How does a small protein grip a surface that mixes grease, negative charge and bare backbone? That is the problem posed by this site on a nuclear transport factor 2 family protein from Micrococcales. Leucines sit among glutamates across helices and a stretch of strand, while glycines offer no side chain to hold.

The target sequence: MASTRNHDSLPARGESPANSTPFKELTPMSTFDPVKLEAQLREAEGQRLSAMLAGDLETLETLLDPELQYTHSNGRVDNRDSLLELLGSGAVEYLALNHDFDSITQEGEVAVVEGTMTMRLVSGGVEKQLETANRTVWACTDGQWKLRLFVGSKTA

The starting design, a 64-residue minibinder: PTPYEIFLMKKLTIHGNYTKYSARKIDELKAKGEATEENPAYRRLKAYYDMNYGLFMIVKKLLQ

Predicted structure:
Amino acid sequence: MASTRNHDSLPARGESPANSTPFKELTPMSTFDPVKLEAQLREAEGQRLSAMLAGDLETLETLLDPELQYTHSNGRVDNRDSLLELLGSGAVEYLALNHDFDSITQEGEVAVVEGTMTMRLVSGGVEKQLETANRTVWACTDGQWKLRLFVGSKTA
Amino acid sequence: PTPYEIFLMKKLTIHGNYTKYSARKIDELKAKGEATEENPAYRRLKAYYDMNYGLFMIVKKLLQ
């Protein structure tokens, strides 16, 4: 008699939740989640810096808005195509890049990041080390954050 | 790997990536009928492709 009680432990109810999306898609305008926004921007910037270090211009192009304005700390201004050409020509090679985010602000469909970058690079055959204050503006296009504005200024 | 081999592997990656990107941009010009010697953008892309492919092959040989 007692041996028949040991059947049918009720874990078999398929109470798997219908929620199969552990990560929400990017929704820049109608919904704002600061934690998800920060994670998305840090991911996009990490991919951008990794691509620049590896010379991965295919990936880099996908992270740059077609209307990009990129102001280097020396005053040079590039658009998306001229920035990609600058790297692909070998005129500048980045050896190390770090970007610390100080603040993130969303303004409608764009996000503004204030921060500091440190970098090692070779330009004109000369290795340089720079620390810059940076503003980056990211635009969300088709669910993807793309760099729209970059302004670097030497600190001090 | 040795520090020298790590350096060469990075160079191999960079030159390979620049070659691949230049090739795609040239193919885009070809599709538009603009891959001609009269087009300065084509001439620059071809020069970048040739330089980076040559450097890629040199570095590859150094790595054996």

All structures and outcomes here are computed rather than measured, with each substitution's effect inferred from a predicted interface.

The binder presents two helices to the target. Each variant is made from, and compared with, the best design so far, called the current lead.

Problem: The binder's Arg44, on helix 2, forms a salt bridge with the target's Glu85. What happens to predicted binding in the R44H variant?

Solution: It likely goes down sharply. No reliable pose emerges, so there are no new contacts to inspect. Histidine is shorter than arginine and mostly neutral, which probably costs it the salt bridge.

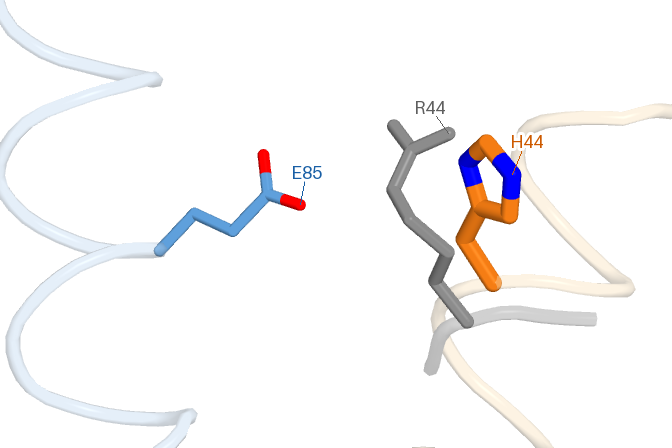
R44H beside target Glu85, with the old side chain in gray, the new one in orange and the target's residues in blue. In every panel, a dashed line is a polar contact in that particular model; the text follows the consensus of the predictions, so the two can differ.

Problem: On binder helix 1, Arg24 lies against the target's Glu58 and pairs its charge with both Glu58 and Glu61. If you tried R24H, what would you anticipate for binding?

Solution: A steep predicted decline, with the binder's placement left uncertain. Histidine seems to lack the reach and charge to serve two carboxylates.

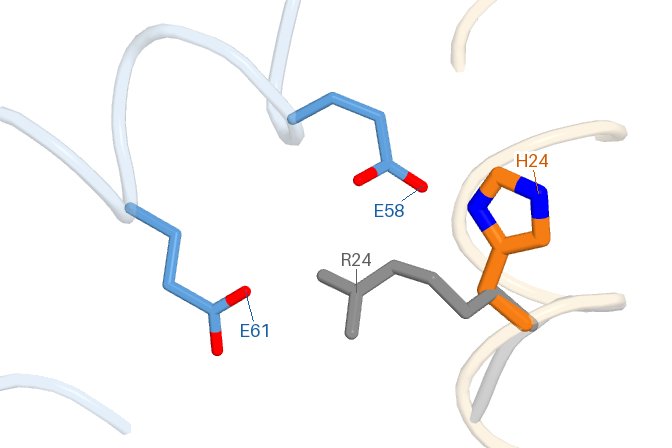
R24H laid onto the earlier design's pose, with target Glu58 and Glu61.

Problem: The binder's Lys11, on helix 1, makes a salt bridge to Glu93 on the target's strand. Does K11E retain, exceed or fall short of the current lead's predicted binding?

Solution: It falls far short, and no convincing complex forms in the model. Reversing the charge presumably turns attraction into repulsion.

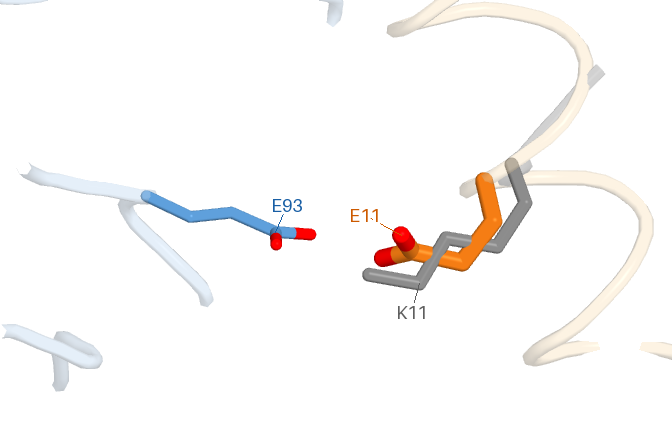
K11E near target Glu93.

Problem: Tyr21, on binder helix 1, nestles against the target's Leu57, Glu58 and Leu84. What happens to binding with Y21F, which removes only a hydroxyl?

Solution: It is predicted to drop a long way, leaving no dependable pose. The contacts don't explain this, since they show no hydrogen bond from that hydroxyl to the target.

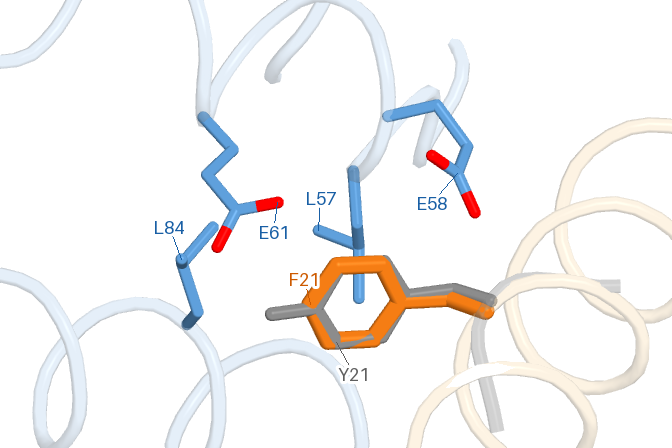
Y21F among target Leu57, Glu58, Glu61 and Leu84.

Problem: On helix 1, the binder's Lys11 pairs with target Glu93, and Thr13 grazes target Ala54. What would you expect from K11E and T13E together?

Solution: A large decline in predicted binding, with no settled placement. K11E did as much alone, so this says little about T13E.

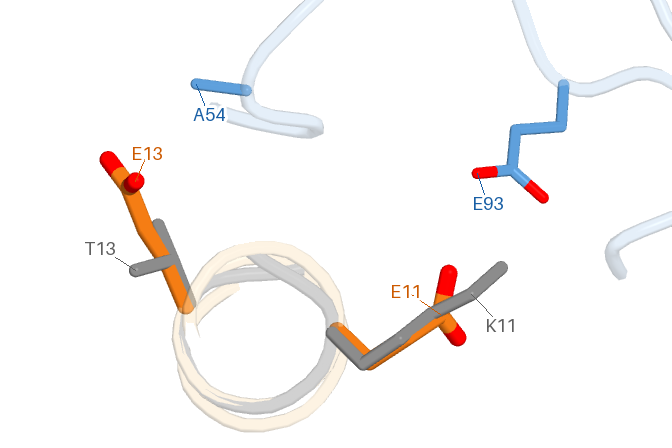
K11E and T13E laid onto the earlier design's pose, with target Ala54 and Glu93.

Problem: K11Q replaces the binder's lysine opposite target Glu93 with a neutral amide. Does its modelled binding match, beat or trail the current lead's?

Solution: It trails by a wide margin. Gln11 hydrogen-bonds to Glu93, the binder's Ile14 gains contact with that same residue, and its Lys10 bonds to the backbone of target Tyr94. These additions apparently cannot replace the positive charge.

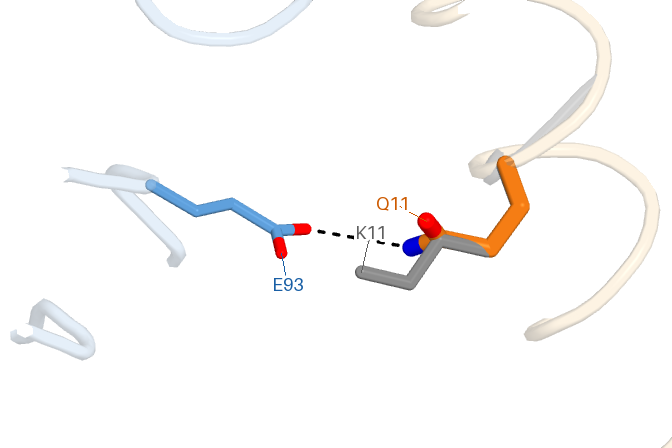
K11Q and target Glu93, with the old binder laid onto the new pose.

Problem: Tyr18, on binder helix 1, covers the target's Gly55, Leu57, Leu87 and Gly88 and hydrogen-bonds to the Leu87 backbone. Met51, on helix 2, brushes target Ser89. What happens to binding with Y18N plus M51H?

Solution: It is expected to fall steeply, and the pose becomes uncertain. Asparagine may be too short to reach Leu87, although the two substitutions' effects cannot be separated.

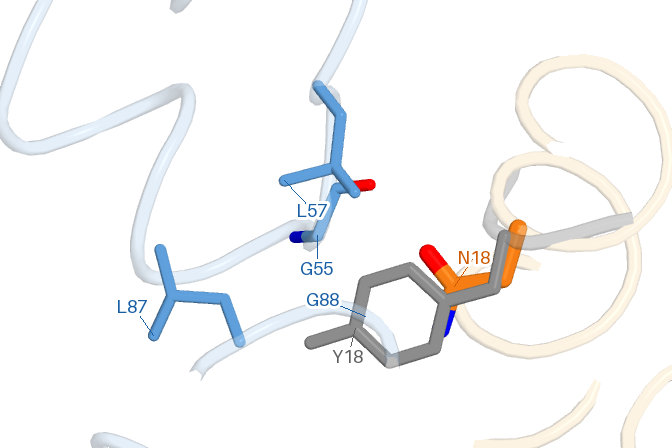
Y18N laid onto the earlier design's pose, with target Gly55, Leu57, Leu87 and Gly88.

Problem: On binder helix 1, Phe7 has no lasting contact with the target, and Thr13 only skims target Ala54. If you tried F7W with T13I, what would you anticipate?

Solution: Essentially no change in predicted binding, so the starting design remains the current lead. Trp7 finds no steady partner and Ile13 still only skims Ala54, suggesting that both are peripheral.

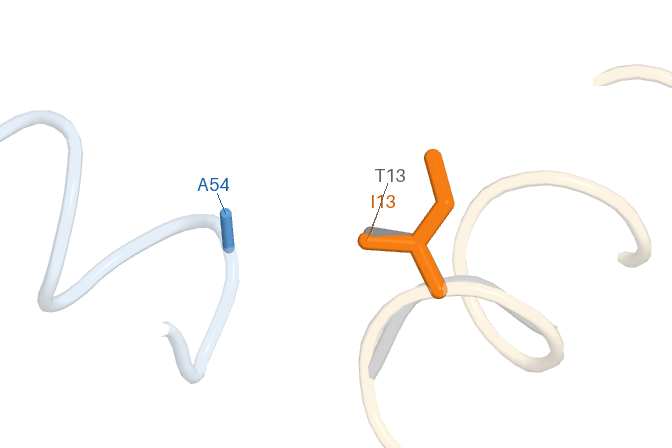
T13I next to target Ala54.

Problem: Leu45, on binder helix 2, does not consistently touch the target. Does L45F retain, exceed or fall short of the current lead's predicted binding?

Solution: It exceeds it, and L45F is carried forward. Phe45 rests against target Glu85, while the binder's Lys25 loses its salt bridge to target Glu61. The larger ring plausibly spans a gap that leucine leaves open.

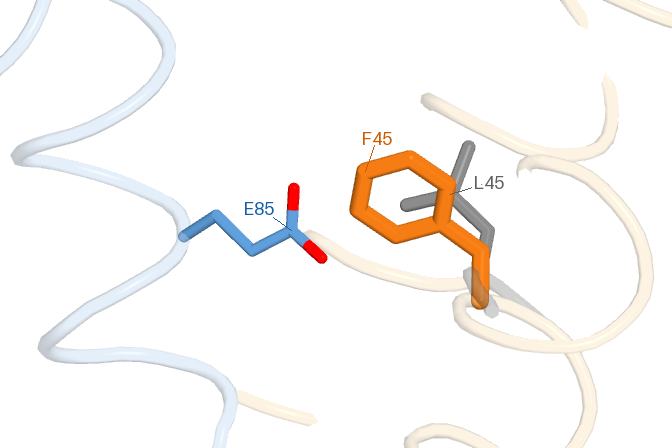
L45F beside target Glu85.

Problem: Lys10, on binder helix 1, lightly touches the target's Leu53, Tyr94 and Leu95. Tyr18 spreads over target Gly55, Leu57, Leu87 and Gly88, bonding to the Leu87 backbone. What happens to binding with K10W and Y18K?

Solution: It is predicted to go up, and both substitutions join the current lead. Trp10 lies against target Leu53 and Ala54, while Lys18 keeps the Leu87 hydrogen bond and the Gly88 contact. Tryptophan may bury more nonpolar surface, and lysine has the length that asparagine lacks, but neither substitution can take the credit alone.

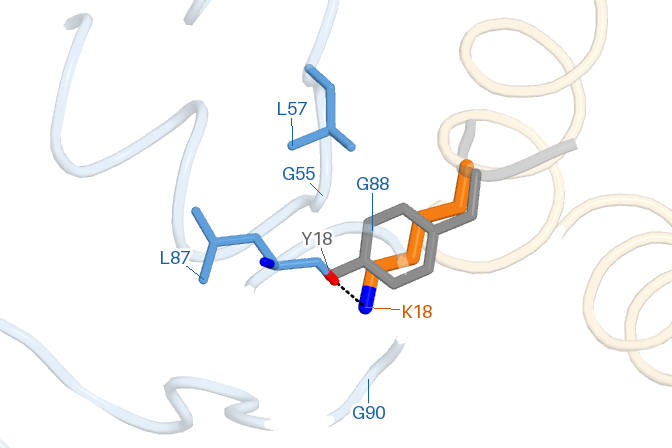
Y18K with target Gly55, Leu57, Leu87, Gly88 and Gly90.

Problem: On binder helix 1, Ile14 sits against target Ala54, and Lys25 now just grazes target Glu61. What would you expect from I14V with K25E?

Solution: A severe decline in computed binding, without a trustworthy pose. Valine may cover Ala54 poorly, and Glu25 may repel Glu61. Either or both could be responsible.

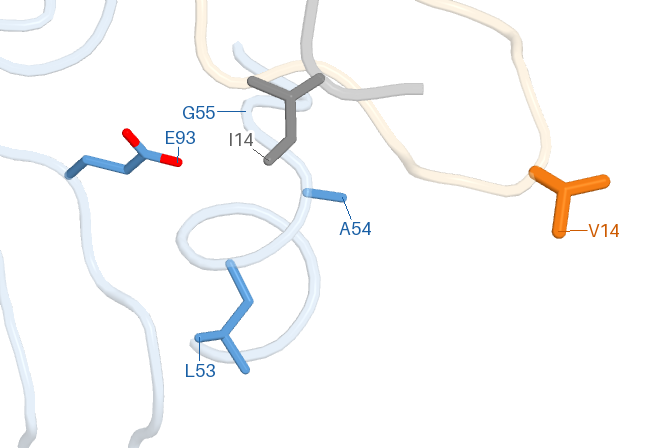
I14V laid onto the earlier design's pose, with target Leu53, Ala54, Gly55 and Glu93.

Problem: K11F puts an aromatic ring where the binder's lysine pairs with target Glu93. Does predicted binding match, beat or trail the current lead's?

Solution: It trails. Phe11 makes no stable contact, the binder shifts, and its Lys18 takes up a salt bridge with Glu93. That stand-in may explain why the loss is milder than with earlier substitutions here, though those were made in a different background.

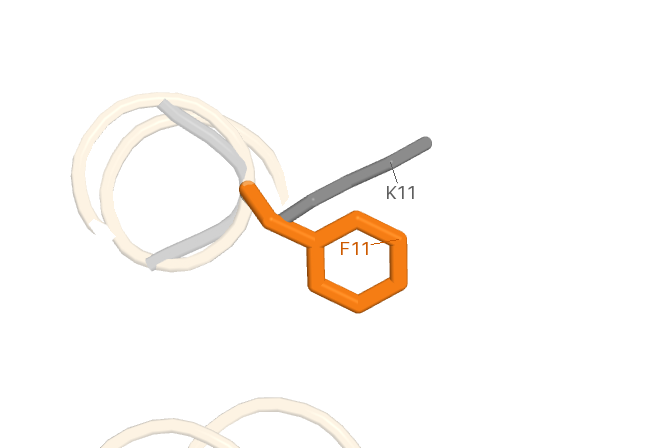
K11F, with the old binder laid onto the new pose.

Problem: Ser22, on binder helix 1, has no regular partner on the target. What happens to binding in the S22F variant?

Solution: It is predicted to rise, making this the current lead. Phe22 settles onto target Leu57 and Gly88, and the pose shifts. The binder gains contacts from Tyr21 to Glu58 and Met51 to Ser89, plus a hydrogen bond from Asn52 to the Gly88 backbone. It gives up contacts from Trp10 to Ala54 and Asn17 to Gly55, along with Tyr48's hydrogen bond to Glu85. Covering a leucine and a flat glycine surface with a ring probably helps tip the balance.

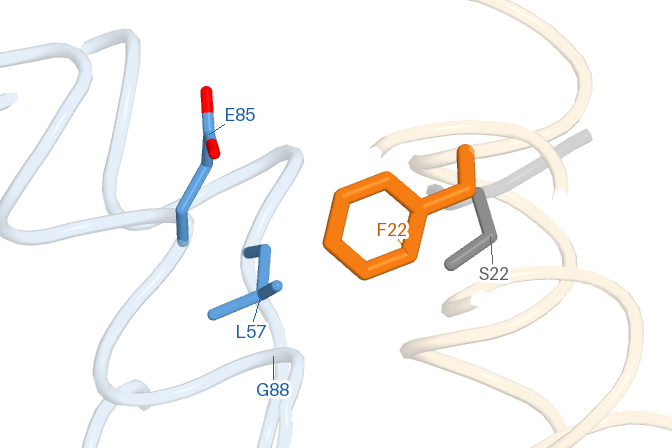
S22F with target Leu57, Glu85 and Gly88.

Problem: On binder helix 1, Asn17 hydrogen-bonds to the target's Ala54 backbone and touches Asp56, while Arg24 bridges target Glu58 and Glu61. If you tried N17A with R24K, what would you anticipate?

Solution: A decline in predicted binding. Ala17 only brushes Ala54, Gly55 and Asp56. Lys24 still leans on Glu58 but forms a salt bridge only with Glu61. Each substitution removes a polar interaction, so both may contribute.

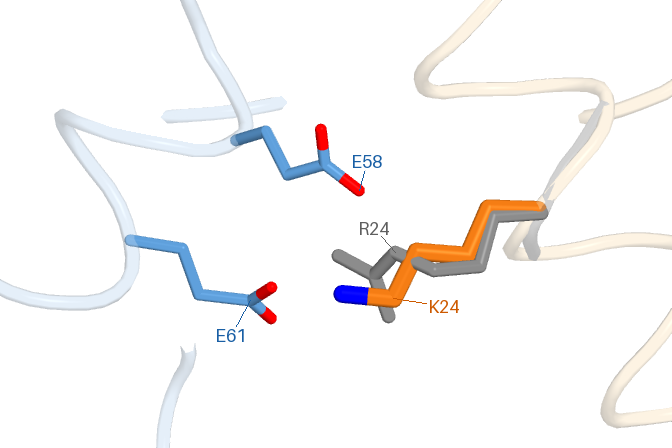
R24K with target Glu58 and Glu61, the old binder laid onto the new pose.

Problem: The binder's Phe7 still lacks a steady target contact. Does F7Y retain, exceed or fall short of the current lead's modelled binding?

Solution: It retains it, and the current lead stands. Tyr7 is no more engaged, so its hydroxyl seems to have little to do.

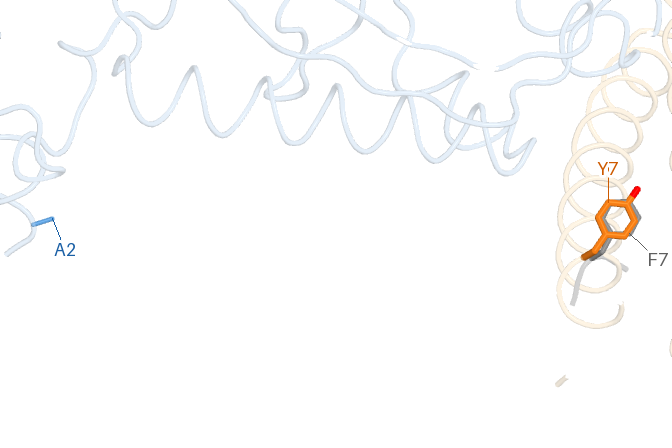
F7Y with target Ala2.

Problem: The binder's Phe22 covers target Leu57 and Gly88, and its Lys25 hardly reaches target Glu61. What happens to predicted binding with F22W and K25R?

Solution: It likely stays put, and neither is kept. Trp22 contacts target Glu85 and Gly88 and hydrogen-bonds to the Gly88 backbone, while Arg25 has no steady partner. The binder's Trp10 regains Ala54 and Tyr48 its bond to Glu85, but Phe45, Met51 and Asn52 lose their holds on Glu85, Ser89 and Gly88. Gains and losses appear to cancel.

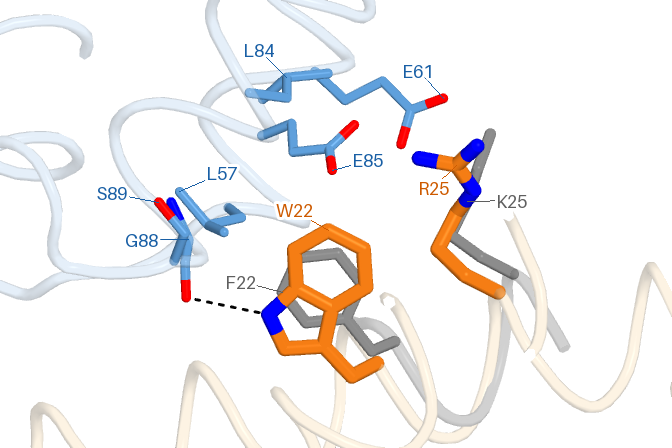
F22W and K25R with target Leu57, Glu61, Leu84, Glu85, Gly88 and Ser89.

Problem: F7Q trades the binder's unengaged ring for a polar amide. What would you expect for binding?

Solution: Essentially no predicted change, so Phe7 stays. Gln7 makes no lasting contact either. Elsewhere, the binder's Trp10 regains target Ala54 and Lys11 loses its salt bridge to target Glu93, hinting that a nearby positive charge may matter more than that exact pairing.

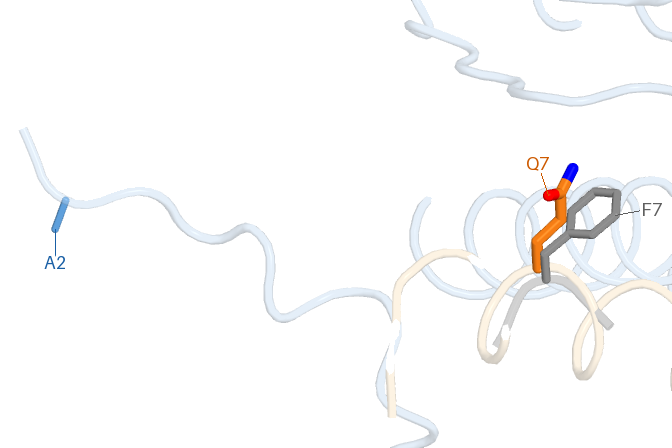
F7Q with target Ala2.

The best design overall carries K10W, Y18K, S22F and L45F. It has a confidently modelled interface and is predicted to bind far better than the start.

Its sequence: PTPYEIFLMWKLTIHGNKTKYFARKIDELKAKGEATEENPAYRRFKAYYDMNYGLFMIVKKLLQ

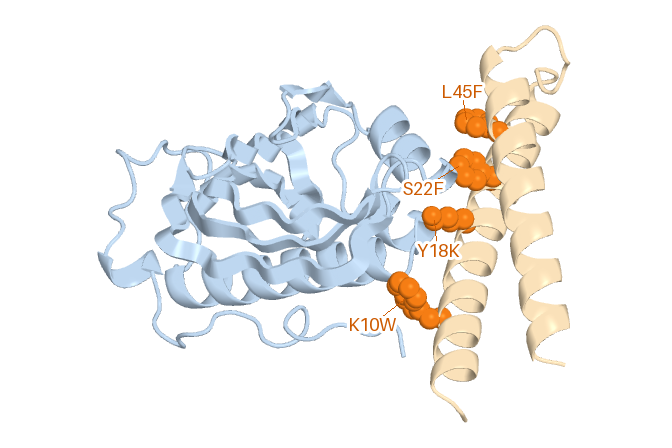
The final complex, with the target in pale blue, the binder in pale orange and side chains that differ from the start as orange spheres.

So what does this target want? The predictions favor long, positive side chains facing its glutamates: Lys11 for Glu93, Arg24 for Glu58 and Glu61, and Arg44 for Glu85. They also favor broad, largely aromatic packing. In the final model, the binder's Tyr21 and Phe22 share target Leu57, Phe45 and Tyr48 lie against Glu85, Trp10 meets Leu95, and Ile14 covers Ala54. Hydrogen-bonding side chains at binder positions 17, 18 and 52 reach the target's backbone at Ala54, Leu87 and Gly88.

Binder position 7 accepts both aromatic and polar replacements. The predictions argue against removing the positive charge at 11, 24 or 44, or the hydroxyl of Tyr21. More tentatively, because these substitutions came in pairs, they discourage short side chains at 14, 17 and 18 and an acidic one at 25.